Engineer: The site on this DUF4279 domain-containing protein mixes tryptophans and an N-terminal methionine with acidic side chains and loop backbone. How does an antibody cover the greasy parts while satisfying the polar ones?

The target is: MSMTSYIGLNVELPVREYEEESREKTLYIGQSFSDQGSLEEIQETKFPEKYVYEVTFDWWGLELSQYQDEEMYEENKQALHLLCDQMDAYLRPGEYFYLYTCWIGDESNLIEGEISLPLKDWYREGMELREQTLIRFVKNES

The starting Fv is: VH: QVQLVQSGAEVKKPGASVKVSCKAFGYTSKRYIIHWVRQAPGQGLEWVGWIFPGFRMANYAQKFQGRVTMTRDTSISTAYMELSRLRSDDTAVYYCARDDPRYILVDIWGQGTMVTVSS VL: DIQMTQSPSSVSASVGDRVTIACRASESVSSYLNWYQQRPGKAPQLLIYAASTLQSGVPSRFSGSGSGTDFTLTINSLQPEDFATYYCQQVPGKSSTFGGGTKLEIK

Backbone model:
Amino acid sequence: MSMTSYIGLNVELPVREYEEESREKTLYIGQSFSDQGSLEEIQETKFPEKYVYEVTFDWWGLELSQYQDEEMYEENKQALHLLCDQMDAYLRPGEYFYLYTCWIGDESNLIEGEISLPLKDWYREGMELREQTLIRFVKNES
Amino acid sequence: QVQLVQSGAEVKKPGASVKVSCKAFGYTSKRYIIHWVRQAPGQGLEWVGWIFPGFRMANYAQKFQGRVTMTRDTSISTAYMELSRLRSDDTAVYYCARDDPRYILVDIWGQGTMVTVSS
Amino acid sequence: DIQMTQSPSSVSASVGDRVTIACRASESVSSYLNWYQQRPGKAPQLLIYAASTLQSGVPSRFSGSGSGTDFTLTINSLQPEDFATYYCQQVPGKSSTFGGGTKLEIK
């Protein structure tokens, strides 16, 4: 059993297919992960955006939780910073991407919360970004 | 090569507690789930719960809520299952097993720990 | 908790027979279903994961199929060493459940 993340945006990303051995200790963004039916479910029920991708760090979704030990929390925080930095290269000011994290198999569950965060300076000490929360990261107007 | 090695057999009286250990060899990541599964003599497999060491998180089957506690010591790559208020129908072999998130499968099983509850 | 219903509870068959074992989930588990073989006195051994993918070293006479709620394990050309109990297991979500098991007995 595993947890994963999905992102939704209106810009197509240049993603790499099938490098399973390259996912250890790295940020993965792609469309060849796990379950095509789950990806379609997310697109239909969570994201109105044109493009949906799966995102993992070291095979796991990007949750920030009080249940994580310090090392895992810091790793996921850095992965989220890296994700936001990568999206910054593709998004124009005022644009955004969505992030949604859940256990694999729970993709049809109702969203438990929605929040909006700035693409930069989104982090606050001790912050939680939990599963089944729809998060919108917005690139500020310059 | 990944292996799971469990603590030895235990004989307990009703009302006591038992704590079974499961030590992992050949892997250091905290991003694996450890399942606990038991099997009473002549019976099928029964899922007890799992622990996710890196999240300090556990989830238990409803039947065991309030009687089971799963913990871990990541410095020695060891997971624990403690079952309290033992009854004779808790007599079983207790297995730990690793869930591999890469393929969403339970691929490595410990050798099992026999727990006998008798007066 | 998802309920897993496995049938039949036992089956008698001869060497060379084709045997089919069914497993049904109370709600969709997509393809996240595993099959195990357990010999008496031994830990279970994984045969099939993700409904249809054979584990390394498992003979090709074993196959799995299905998705959603209905799954099957098929053994083509039953061998004497296949005399064991077989279990399905659902894996997705926050919990897991085993089927009740199917004991395969050789006539």

Analyst: The structures and binding effects discussed here are all predicted, not measured. Each variant is built on the running best and compared with it. Numbering is sequential along each chain, with no antibody scheme.

Engineer: What happens with heavy-chain I33F plus light-chain K94Y?

Analyst: Predicted affinity is lower. Heavy-chain I33 sits against target M1, W60 and W103, while light-chain K94 lies on target W103 and forms a salt bridge with E131. The variant cannot be placed reliably, and neither swap can be blamed alone.

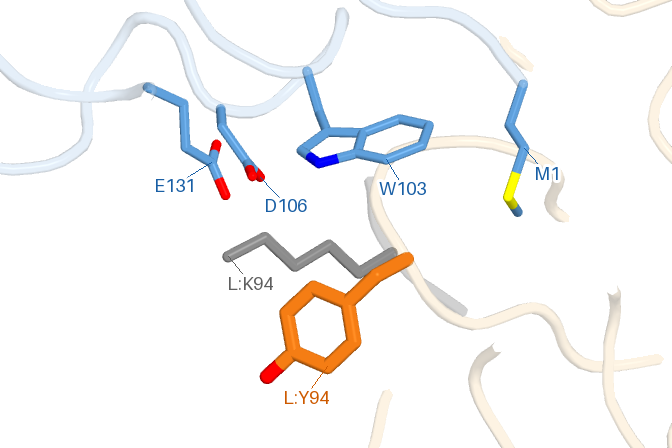
Light-chain K94Y is laid onto the earlier pose near target W103 and E131, with the old side chain gray, the new one orange and target residues blue. Dashes in these pictures mark polar contacts in a single prediction; the text follows the consensus of the predictions, so the two can differ.

Engineer: And heavy-chain G54S with R102E?

Analyst: The pair is predicted to bind more weakly. Heavy-chain G54 makes a backbone hydrogen bond with target D69, and heavy-chain R102 rests on target W59. The new contacts are uncertain, though a glutamate may be unwelcome near target E20.

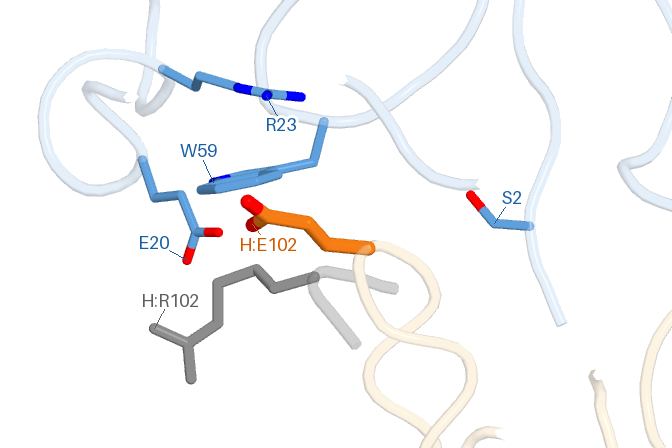
Heavy-chain R102E is laid onto the earlier pose near target E20, R23 and W59.

Engineer: What about heavy-chain R31L with light-chain K94Q?

Analyst: The predicted effect is negative. The swaps remove the charges that pair heavy-chain R31 with target D58 and E75, and light-chain K94 with target E131. That plausibly costs binding, but there is no dependable structure to confirm it.

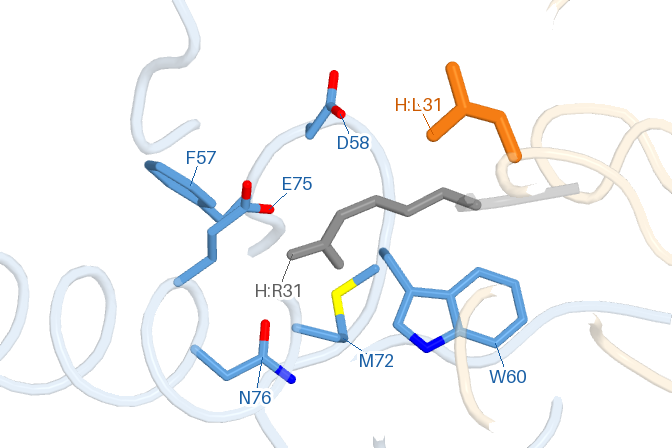
Heavy-chain R31L is shown with target D58, W60 and E75.

Engineer: What does light-chain P92A do in CDR-L3?

Analyst: Predicted affinity is much higher, and this becomes the running best. Both side chains only graze target I104 and G105. Elsewhere, heavy-chain I104 gains contact with target F33 and light-chain Y32 with target G105, while heavy-chain F52 leaves target M72. Removing proline's backbone constraint may let the loop settle better.

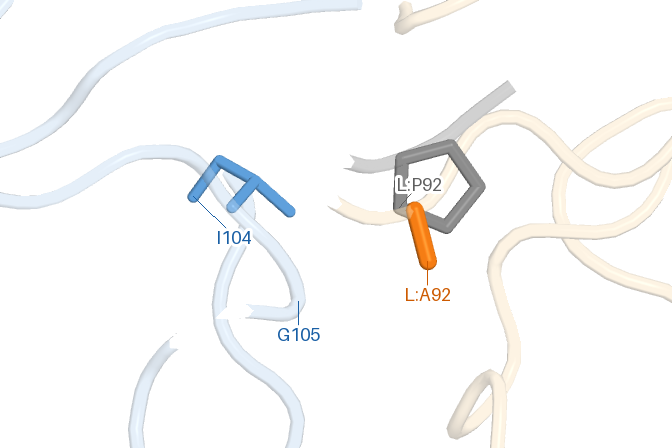
Light-chain P92A is shown beside target I104 and G105.

Engineer: How about heavy-chain F52M with light-chain G93Y?

Analyst: They are predicted to destabilize the complex greatly. Methionine keeps the contact with target W60. Tyrosine touches target G105, but glycine's backbone hydrogen bond to target I104 disappears, along with neighboring contacts. A crowded CDR-L3 is a plausible cause, although neither swap is isolated.

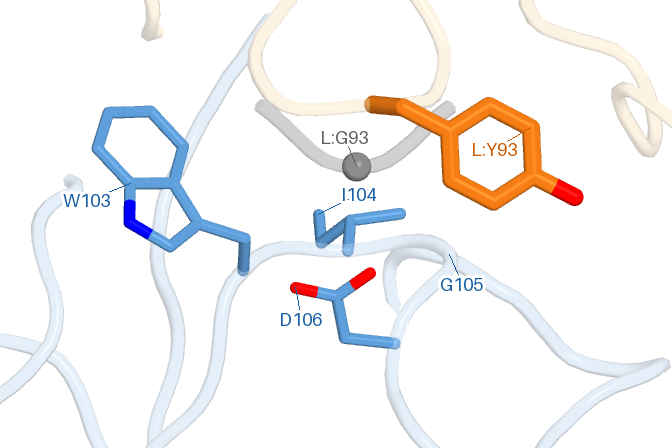
Light-chain G93Y appears with target W103 through D106.

Engineer: And light-chain Y32F in CDR-L1?

Analyst: Predicted affinity is about the same, so tyrosine stays. The hydrogen bond to target S38 and contact with G105 go, but the ring still meets target I104 and adds D35. The hydroxyl seems dispensable.

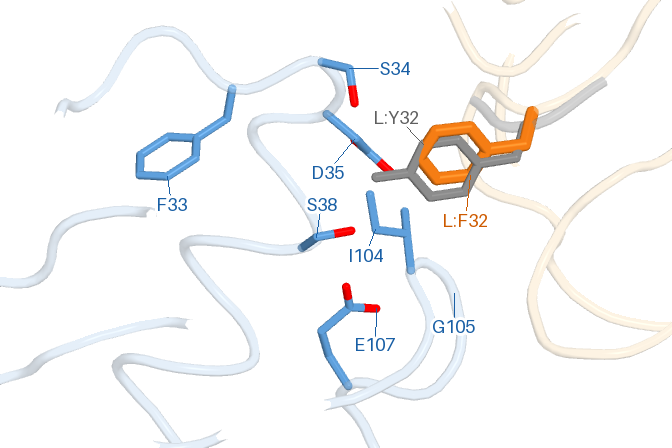
Light-chain Y32F is shown near target D35, S38 and I104.

Engineer: What comes of heavy-chain R102F in CDR-H3?

Analyst: It is predicted to bind more weakly. Phenylalanine keeps target W59 and adds Y18, E20 and R23, so the contacts alone don't explain the loss. Perhaps a positive charge suits this partly acidic patch better.

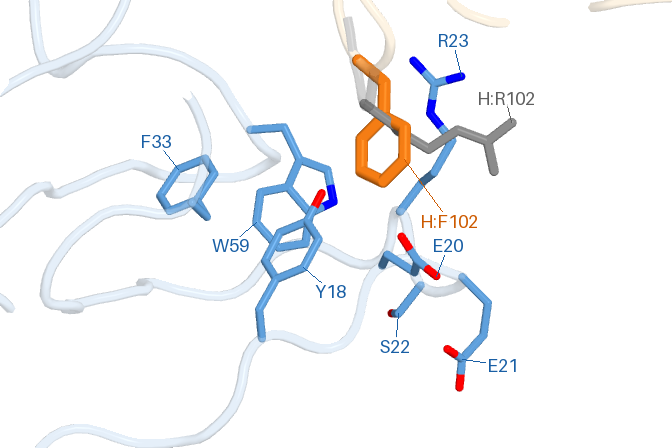
Heavy-chain R102F appears among target Y18, E20, R23 and W59.

Engineer: What about heavy-chain F55Y with P101L?

Analyst: The predicted effect is neutral, and neither is kept. Tyrosine adds hydrogen bonds to target E63 and Q68, and leucine retains proline's contact with target W60. However, heavy-chain R31 loses its hold on that tryptophan, so gains and losses may cancel.

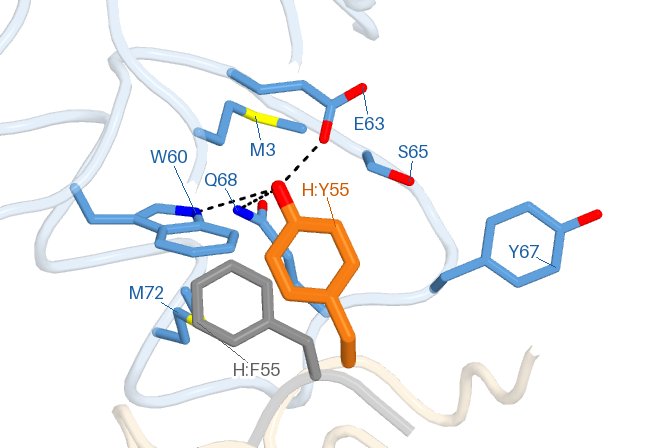
Heavy-chain F55Y is shown with target W60, E63, Q68 and M72.

Engineer: And heavy-chain H35M?

Analyst: Predicted affinity hardly changes, and the running best stands. Either side chain lies against target M1, which suggests some tolerance here.

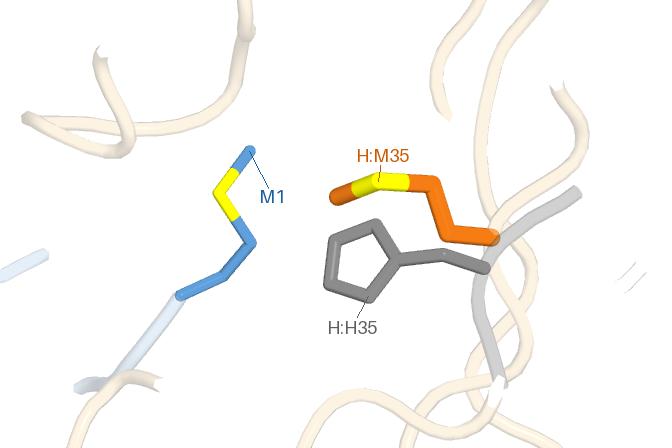
Heavy-chain H35M is shown beside target M1.

Engineer: How does heavy-chain K30H with W50N fare?

Analyst: Predicted affinity is lower. Histidine touches target E71 and M72 but lacks lysine's salt bridge to E71. Asparagine gives up the contact with target W103, although heavy-chain F52 picks it up. Either loss could matter.

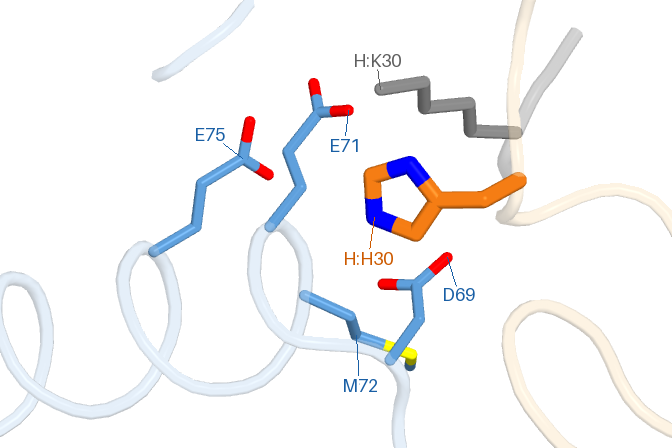
Heavy-chain K30H appears near target D69, E71 and M72.

Engineer: What about light-chain K94F alone?

Analyst: The predicted effect is strongly negative. No reliable placement emerges, but lysine offers both a hydrocarbon stretch for target W103 and a charge for E131. Phenylalanine lacks that charge, as do the earlier tyrosine and glutamine, so the salt bridge probably matters.

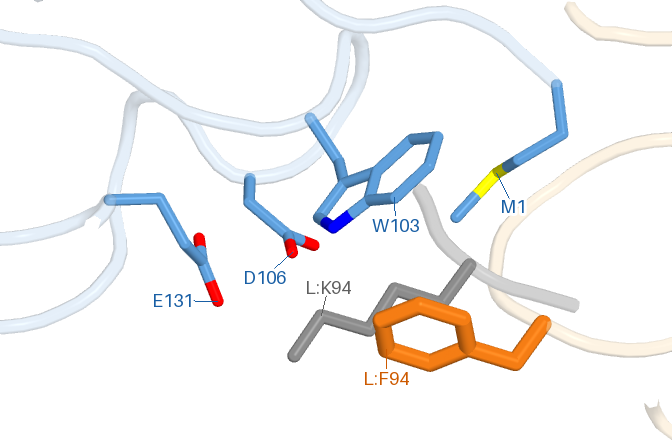
Light-chain K94F is shown with target W103 and E131.

Engineer: And heavy-chain G54W with R102L?

Analyst: This variant is predicted to bind far more weakly. Leucine still reaches target W59, but tryptophan loses glycine's backbone bond to target D69, and heavy-chain R56 loses its bonds to target Q66 and Q68. Bulk may displace CDR-H2, and the missing charge may also contribute.

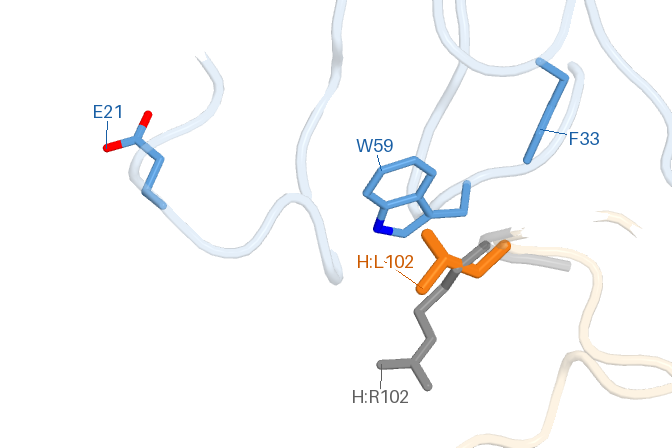
Heavy-chain R102L appears with target E21, F33 and W59.

Engineer: What happens with heavy-chain I33F and H35L in CDR-H1?

Analyst: They are predicted to stabilize the complex, and both enter the running best. Phenylalanine keeps target W60 and W103 and adds M1, which leucine also touches. Heavy-chain P101 gains a backbone hydrogen bond to target S2, while heavy-chain R31 lets go of target W60 and N76. Fuller hydrophobic packing may explain the gain. It also hints that light-chain K94Y was the trouble in the first variant.

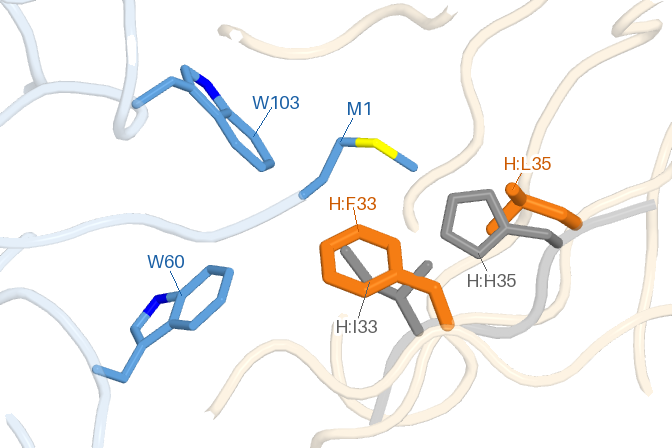
Heavy-chain I33F and H35L are shown with target M1, W60 and W103.

Engineer: How does heavy-chain R102F behave on this background?

Analyst: Again, predicted affinity is lower. The ring adds target E20 and R23 to W59, while heavy-chain R56 loses a bond to target Q68. Extra contact apparently cannot replace arginine here.

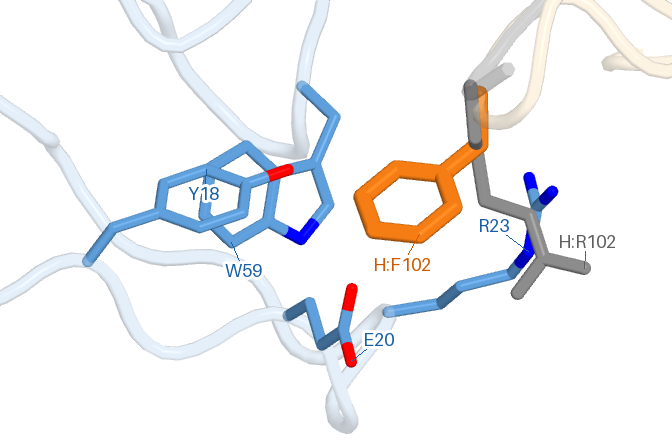
Heavy-chain R102F is shown near target E20, R23 and W59.

Engineer: What about heavy-chain L35H with light-chain V91L?

Analyst: The predicted effect is positive, and both carry forward. The restored histidine still meets target M1, and the longer leucine now rests against that methionine, which valine only brushed. Heavy-chain F55 also reaches target W103, though light-chain S30 loses its bond to target D35. A snugger fit around the methionine is a reasonable inference, but the credit belongs to the pair.

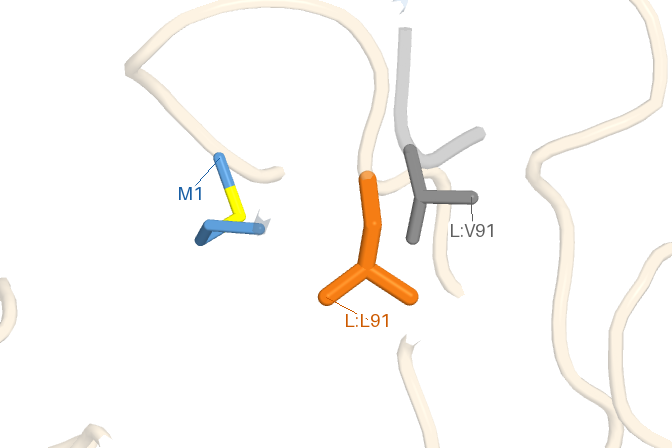
Light-chain V91L appears beside target M1.

Engineer: And heavy-chain G54S with R56S in CDR-H2?

Analyst: The variant is predicted to bind more tightly and becomes the running best. The backbone bonds to target D69 and Y67 survive, and heavy-chain S54 adds contact with target M72. Arginine's bonds to target Q66 and Q68 vanish, while heavy-chain K30 switches its salt bridge from target E71 to D69. Small side chains may suit this close backbone pairing, though their separate effects are unknown.

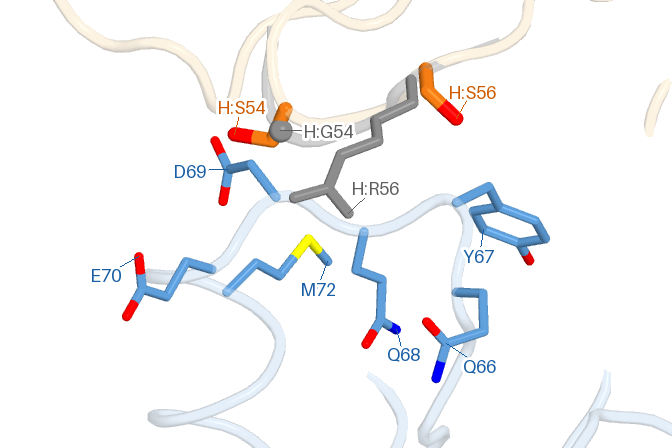
Heavy-chain G54S and R56S are shown with target Y67, Q68, D69 and M72.

Engineer: What does heavy-chain P101E do?

Analyst: It is predicted to destabilize the complex severely. Glutamate stays against target W60 but loses proline's packing and backbone bond with target S2, and CDR-H2 loses contacts with target Y67 and W103. Leucine was tolerated earlier in a pair, so placing a charge beside the tryptophan may be the larger problem.

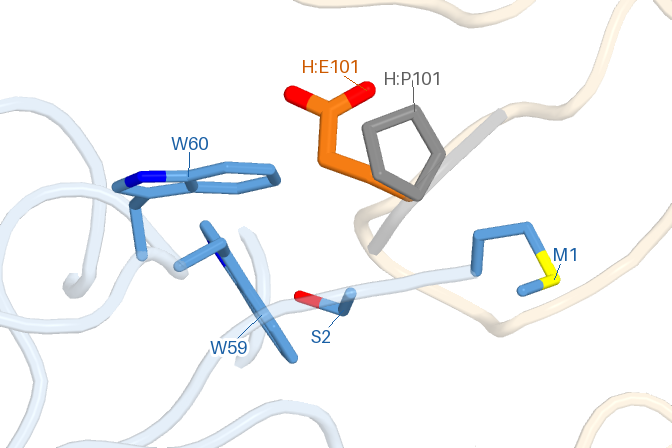
Heavy-chain P101E appears with target M1, S2, W59 and W60.

Engineer: Which design is best overall?

Analyst: It carries heavy-chain I33F, G54S and R56S with light-chain V91L and P92A. Its predicted affinity is far higher than the start's, and its interface is modelled with confidence.

Its sequence is: VH: QVQLVQSGAEVKKPGASVKVSCKAFGYTSKRYFIHWVRQAPGQGLEWVGWIFPSFSMANYAQKFQGRVTMTRDTSISTAYMELSRLRSDDTAVYYCARDDPRYILVDIWGQGTMVTVSS VL: DIQMTQSPSSVSASVGDRVTIACRASESVSSYLNWYQQRPGKAPQLLIYAASTLQSGVPSRFSGSGSGTDFTLTINSLQPEDFATYYCQQLAGKSSTFGGGTKLEIK

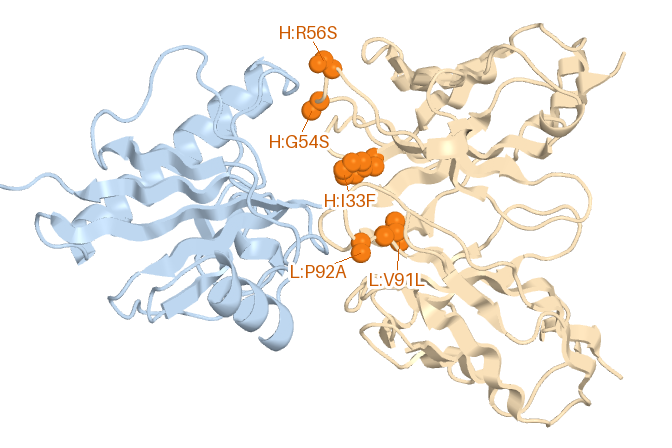
The whole final complex shows the target in pale blue and the binder in pale orange, with side chains that differ from the start as orange spheres.

Engineer: So what does this target want from a binder?

Analyst: The predictions favor a largely hydrophobic cover over target M1, W60 and W103, built from heavy-chain F33, W50, F55 and P101 and light-chain L91. Around it they favor positive side chains, most clearly light-chain K94 by target E131 and heavy-chain R102 by target W59. Heavy-chain K30 and R31 also pair with acids, though their evidence comes only from double swaps.

Where backbones meet, the predictions favor small residues: serines at heavy-chain 54 and 56, glycine at light-chain 93, and alanine in place of proline at light-chain 92. Heavy-chain 35 tolerates methionine, and light-chain 32 tolerates phenylalanine. The predictions argue against bulky rings at the backbone pairings, glutamate at heavy-chain 101, and trading the surrounding positive charges for more hydrophobic contact.